# Mutations in a nanobody modelled against nucleoid-associated protein Tph_c29000

The starting design was a nanobody (VHH) that sat against the strands of its target, the nucleoid-associated protein Tph_c29000 from the Terrabacteria group, and reached onto nearby helical residues. Every effect reported here rests on an assessment of a predicted interface, so structures and outcomes alike were computed, not measured.

Target sequence: MGFGNMQKMMKQVQKMQAEMARVQQELGDIHVEGSAGGGAVRVVSNCHQEIQEVKIDPAAIDPDDPSLLEDLVLTAVNEALKNARARASEELEKVTGGIKIPGLF

Starting nanobody: EVQLVESGGGLVQPGGSLRLSCAASGFALSNVLGIGWVRRAPGKGEELVARITLILGDTYYADSVKGRFTISADISKNTAYLQMNSLRVEDTAVYYCARIKSYSGGRPVFDIWGQGTLVTVSS

Residues are numbered sequentially along each chain, not by an antibody scheme. In CDR1, N31 lay against target I30 and hydrogen-bonded to target H31, including backbone to backbone, and to target R87. Nanobody L33 made a backbone hydrogen bond to target H31 and packed against target H31 and Q52.

In CDR2, I55 covered target H31 and V44, while L56 rested among target E33, V44, E53 and K55 and made a backbone hydrogen bond to target R42. In CDR3, R99 and K101 formed salt bridges with target D29, which also lay near the like charge of nanobody D111.

All mutations were in the nanobody. Each candidate was built from, and compared with, the best design so far, called the incumbent.

## L33V/I55K/L56W

L33V/I55K/L56W was predicted to be severely damaging and was not kept. The original side chains had covered the target strands around H31, V44 and Q52, whereas the candidate could not be placed reliably. Shortening one, charging another and enlarging the third plausibly spoiled this packing, but their effects could not be separated.

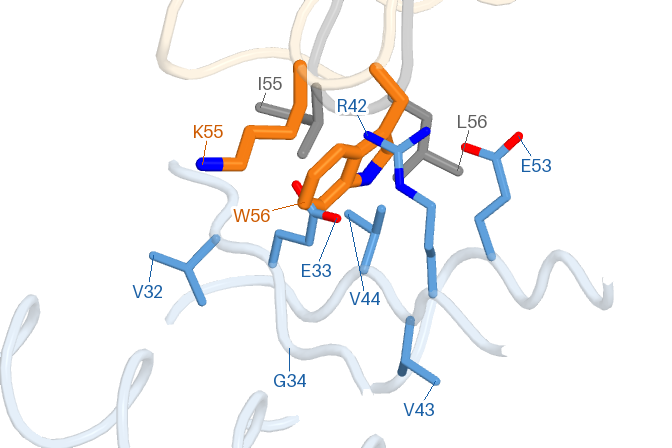
L56W and I55K, laid onto the earlier pose near target V32, E33, R42, V44 and E53, with old side chains gray, new ones orange and target residues blue. Here and below, any dashes link polar atoms that lie close in one sampled model; some don't hold up in repeat predictions, and the text doesn't count them.

## S30R/Y103F

The prediction for S30R/Y103F was advantageous, and this candidate became the incumbent. Position 30 in CDR1 had no persistent target contact before or after. In CDR3, Y103 had grazed target Q52 and E53, while F103 grazed only Q52. Nanobody T53 gained a hydrogen bond to target E53, but K101 lost its salt bridge, and L56 lost its bond to target R42 and its packing against target K55. Neither mutation could be credited individually from this comparison.

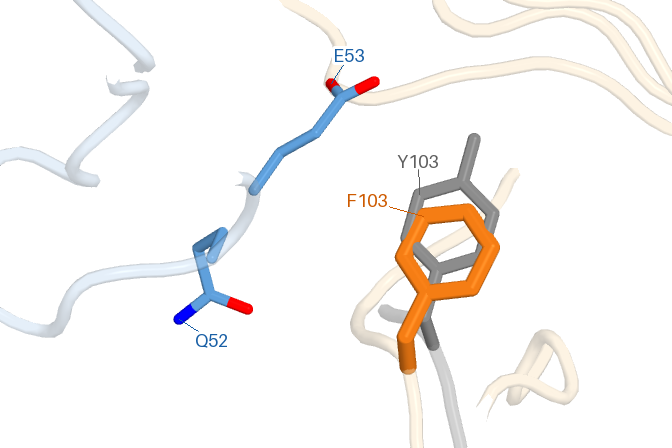
Y103F beside target Q52 and E53.

## L56F

L56F alone was predicted to be severely damaging, so leucine stayed. It had fitted among target E33, R42, V44 and E53, but with phenylalanine no dependable binding arrangement emerged. Both residues are hydrophobic, which suggested that the ring's size or shape was the difficulty.

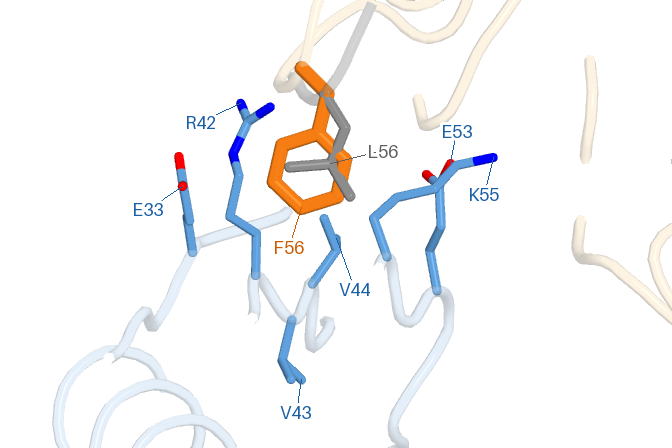
L56F among target E33, R42, V44, E53 and K55.

## L33I/D58S

Predicted to be damaging, L33I/D58S was discarded. I33 still packed against target H31 and Q52 but lacked the backbone hydrogen bond, and nanobody N31 lost its hold on target I30 and H31. In CDR2, S58 hydrogen-bonded to target E53, relieving a like-charge pairing at the cost of the salt bridge to target K55. A restored K101 salt bridge and contacts from L56 to target K55 apparently did not compensate.

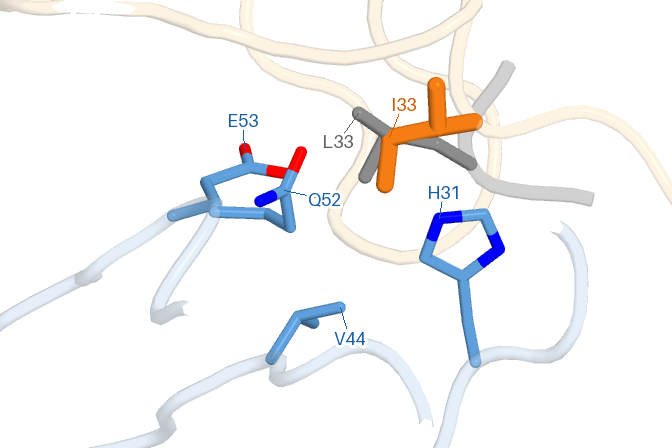
L33I near target H31, V44, Q52 and E53.

## L56I

L56I was predicted to be tolerated, with no clear change, and the incumbent stood. Isoleucine kept the packing against target R42, V44 and E53, exchanged target E33 for K55, and added a backbone hydrogen bond to target R42. The site thus seemed to accept another aliphatic residue of the same size.

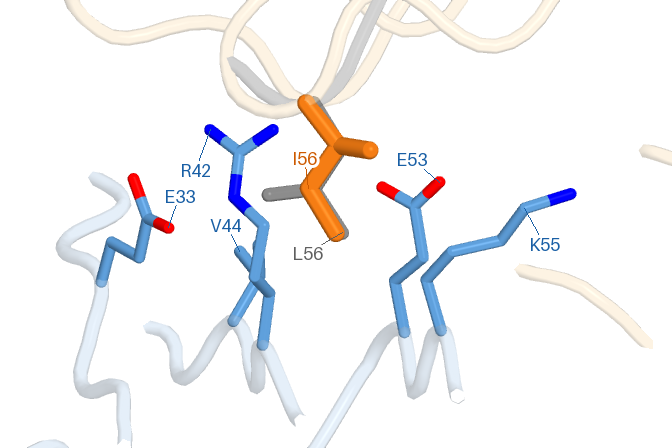
L56I among target E33, R42, V44, E53 and K55.

## N31A/L56R

A severely damaging effect was predicted for N31A/L56R, which was dropped. N31 had engaged target I30, H31 and R87, and L56 the patch around target V44, but the candidate's placement was too uncertain to assign contacts. Alanine cannot form side-chain hydrogen bonds, and arginine would bring length and charge to a packing position, so either might have been responsible.

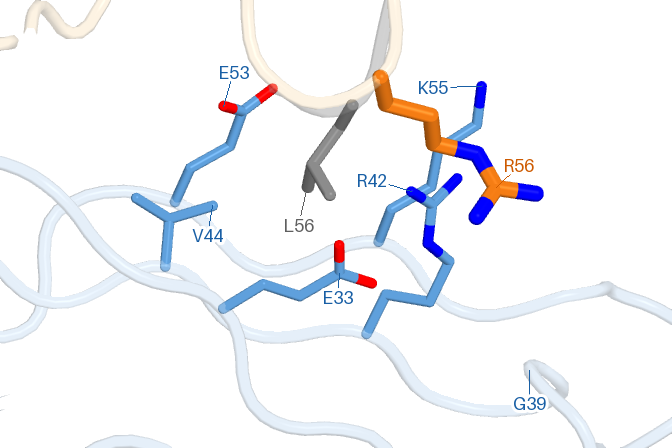
L56R, laid onto the earlier pose near target E33, R42, V44, E53 and K55.

## L33V/R99H/S102R

L33V/R99H/S102R was predicted to be severely damaging and was set aside. Previously L33 had engaged target H31 and Q52, R99 had paired with target D29, and S102 had brushed target Q52. The candidate gave no trustworthy pose. Histidine, shorter and mostly neutral, would be a poor substitute in a salt bridge, although no single mutation could be blamed.

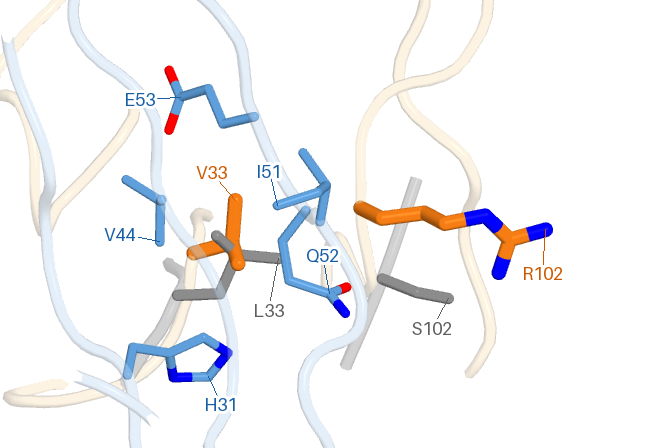
L33V and S102R near target H31, V44, Q52 and E53.

## V32A

V32A was predicted to be advantageous and joined S30R/Y103F in the incumbent. This CDR1 position only skimmed target D29 and H31 with either residue, so the contacts did not explain the gain. A smaller side chain may have let the loop settle more easily.

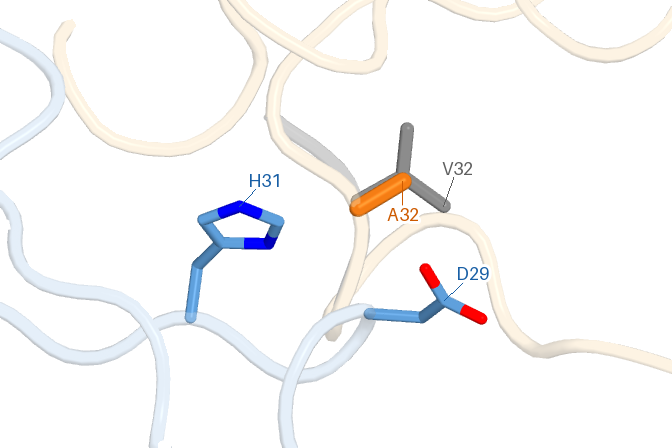
Nanobody V32A beside target D29 and H31.

## T53D

On its own, T53D was predicted to be damaging and was not adopted. The CDR2 threonine had packed against and hydrogen-bonded to target E53, whereas aspartate set a negative charge beside it. Nanobody D58 switched its salt bridge from target K55 to target R42, R51 came near the like charge of target K55, and I55 lost target V32. In this background, the lost bond and rearranged charges probably outweighed new packing of L33 against target V44.

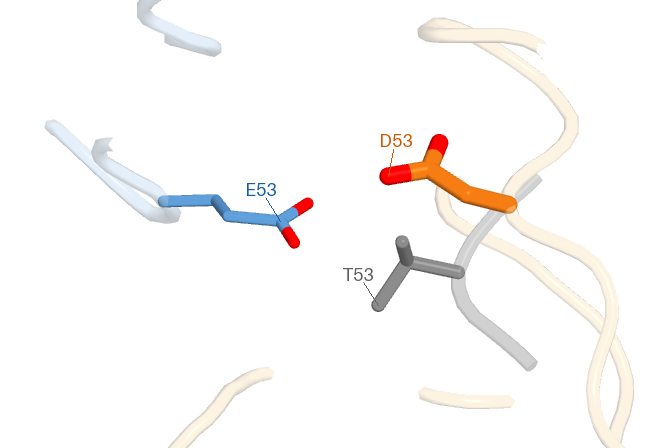
Nanobody T53D beside target E53.

## R107D

The charge reversal R107D was predicted to be tolerated but essentially neutral, so the incumbent remained. Neither residue at this CDR3 position made a lasting contact with the target, consistent with a site outside the interface.

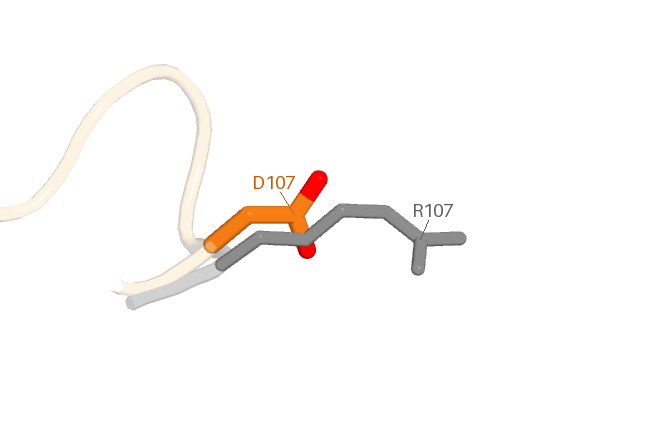
R107D, with no target residue close enough to be drawn.

## F103L

For F103L the prediction was a tolerated mutation that made little difference, and F103 was retained. Leucine packed against target E53, where phenylalanine had lightly touched target Q52. An aromatic ring therefore appeared dispensable here.

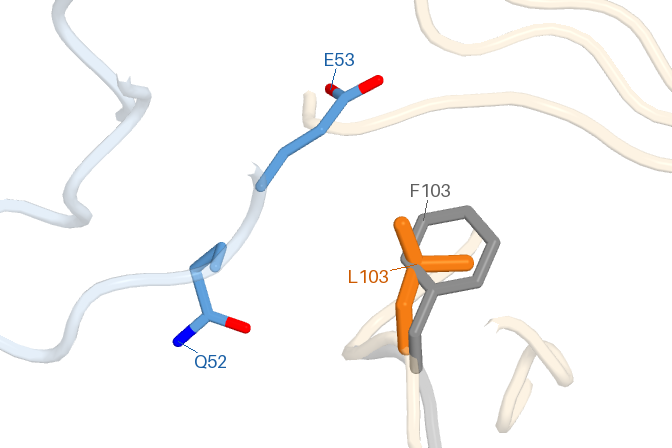
F103L beside target Q52 and E53.

## T53D/I55M

Together, T53D/I55M were predicted to be tolerated, roughly matching the incumbent without replacing it. D53 again traded a hydrogen bond for a like charge near target E53, while M55 kept target H31, V32 and V44 but lost target E33. Nanobody L33 gave up target Q52 and its bond to target H31 and reached target V44. Target Q52 instead packed against S102 and bonded backbone to backbone with F103. Methionine seemed to offset the cost of T53D.

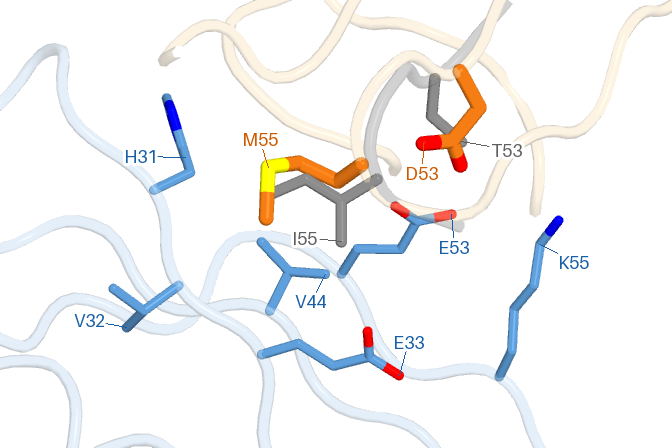
I55M and T53D near target H31, V32, E33, V44, E53 and K55.

## F103Y

The reversion F103Y was predicted to be damaging and was rejected. Tyrosine packed against target E53 in place of the faint contact with target Q52, but T53 lost its hydrogen bond to target E53, and I55 lost target V32 and E33. The added hydroxyl thus appeared unfavorable, suggesting that Y103F had contributed to the earlier gain.

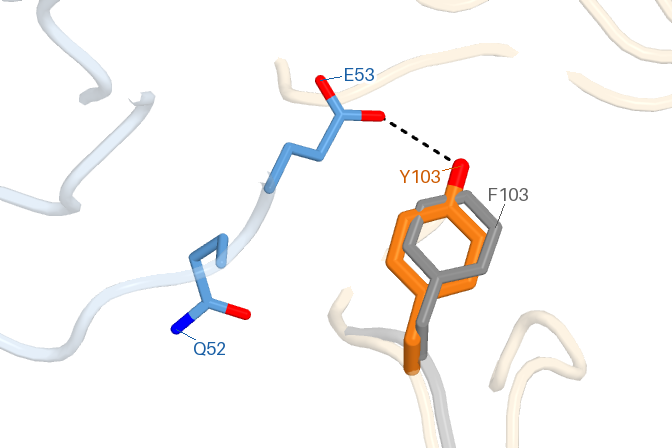
F103Y beside target Q52 and E53.

## A32M/L56I/S102V

A32M/L56I/S102V had a damaging predicted effect, leaving the incumbent in place. M32 remained at the fringe of target D29 and H31, I56 repeated its earlier contacts, and V102 packed against target Q52, which serine had only brushed. Nanobody I55 lost target V32 and E33. Since L56I alone had been tolerated, the cost probably lay in the other mutations or in the combination.

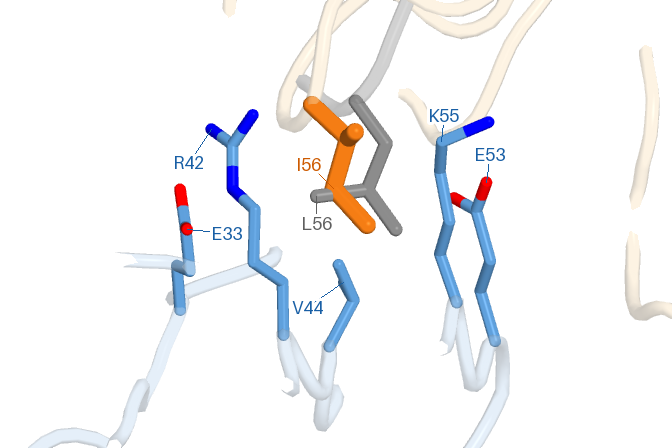
L56I near target E33, R42, V44, E53 and K55.

## F103E

F103E was predicted to be damaging and was not kept. Unlike the loosely engaged phenylalanine, glutamate bonded backbone to backbone with target Q52 and packed against target E53. Other packing was gained too, although I55 again lost target V32 and E33. Placing a carboxylate against target E53 may have cost more than the added contacts returned.

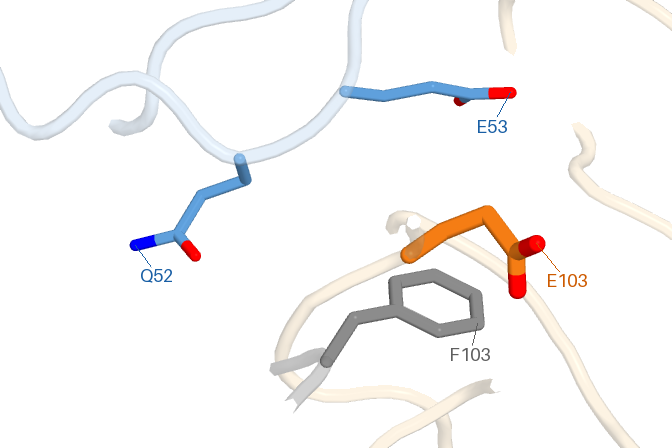
F103E beside target Q52 and E53.

## I55M/S104R

The pair I55M/S104R was predicted to be damaging, and the incumbent was unchanged. Methionine preserved packing against target H31, V32 and V44 but not E33, while position 104 in CDR3 had no stable contact as serine or arginine. These small differences did not clearly account for the result.

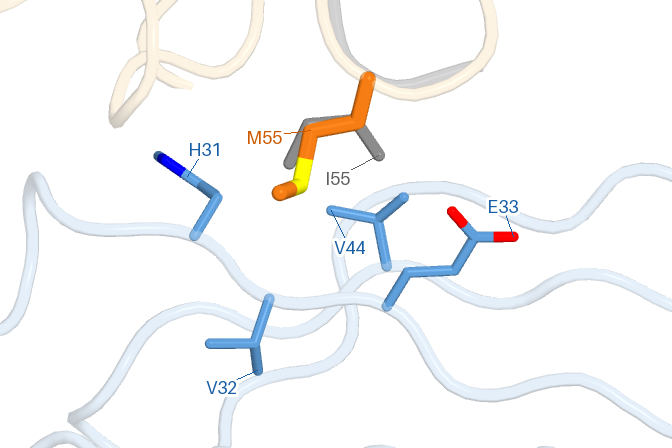
I55M against target H31, V32, E33 and V44.

## A32S/T53E/L56F

A32S/T53E/L56F was predicted to be severely damaging and was discarded. S32 stayed peripheral. The new glutamate lost threonine's hydrogen bond and lay near the like charge of target E53, though it formed a salt bridge with target K55. F56 kept leucine's partners and added target K55, but L33 lost target Q52 and its bond to target H31, and I55 lost target V32. Given its effect alone, L56F was a likely contributor.

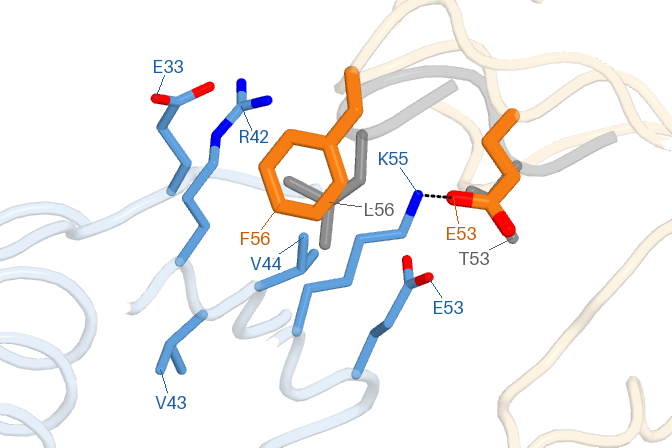
L56F and T53E near target E33, R42, V44, E53 and K55.

## D111E

A damaging effect was predicted for D111E, so aspartate stayed. Both residues placed a negative charge near target D29, and the candidate lost the packing of I55 against target V32. The longer side chain left the like-charge pairing unresolved, but why it fared worse was unclear.

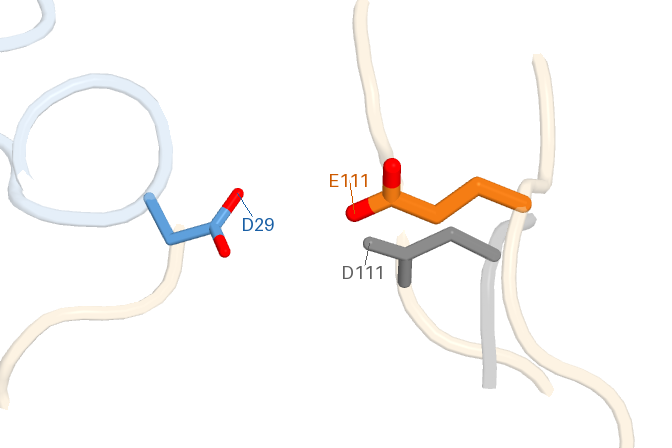
D111E beside target D29.

## T53D/I55M/S104R

T53D/I55M/S104R was predicted to be advantageous and became the incumbent. As with T53D/I55M, D53 lost the hydrogen bond to target E53, M55 covered target H31, V32 and V44, L33 shifted toward target V44, and S102 and F103 engaged target Q52. Nanobody D58 no longer lay near the like charge of target E53. The only difference from that tolerated pair was R104, which made no sustained contact, so its benefit in this background was not explained by the contacts. It may have balanced the charge added by D53.

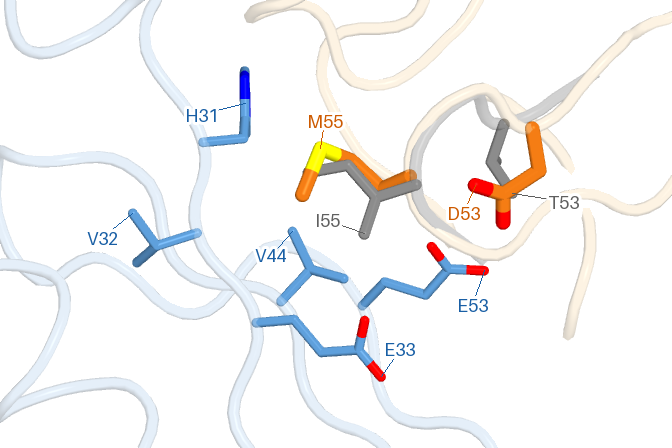
I55M and T53D near target H31, V32, E33, V44 and E53.

## S30R/V32A/T53D/I55M/Y103F/S104R

The best design overall carried S30R/V32A/T53D/I55M/Y103F/S104R. Relative to the start, this set was predicted to be strongly advantageous, and its interface was modelled with confidence.

Final nanobody: EVQLVESGGGLVQPGGSLRLSCAASGFALRNALGIGWVRRAPGKGEELVARIDLMLGDTYYADSVKGRFTISADISKNTAYLQMNSLRVEDTAVYYCARIKSFRGGRPVFDIWGQGTLVTVSS

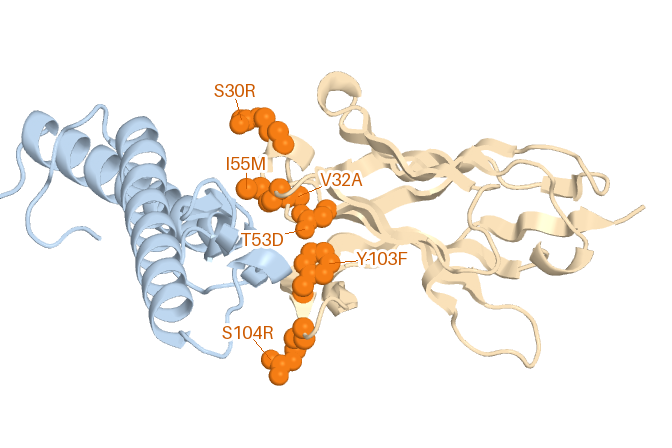
The whole final complex, with the target pale blue, the nanobody pale orange and the side chains that differ from the start as orange spheres.

## What the predictions favored

The predictions favored a binder that combined polar anchors with flexible hydrophobic packing across the target's strands. The anchors were N31, hydrogen-bonded to target H31 and R87, the positive R99 opposite target D29, and the negative D58 opposite target K55. These residues and L33 were replaced only in damaging combinations, so their individual importance remained an inference.

Nanobody L33, M55 and L56 carried the packing around target H31 and V44. Position 56 gave the clearest preference, for leucine or isoleucine. At the margins, alanine was preferred to valine at nanobody position 32, and phenylalanine or leucine to tyrosine or glutamate at 103. D53, M55 and R104 were favored as a set, since none of the subsets tried improved on the incumbent.

The predictions argued against phenylalanine at nanobody position 56, and less directly against tryptophan or arginine there and lysine at 55. They also disfavored lengthening D111 beside target D29, and introducing an acidic residue beside target E53 without compensating mutations.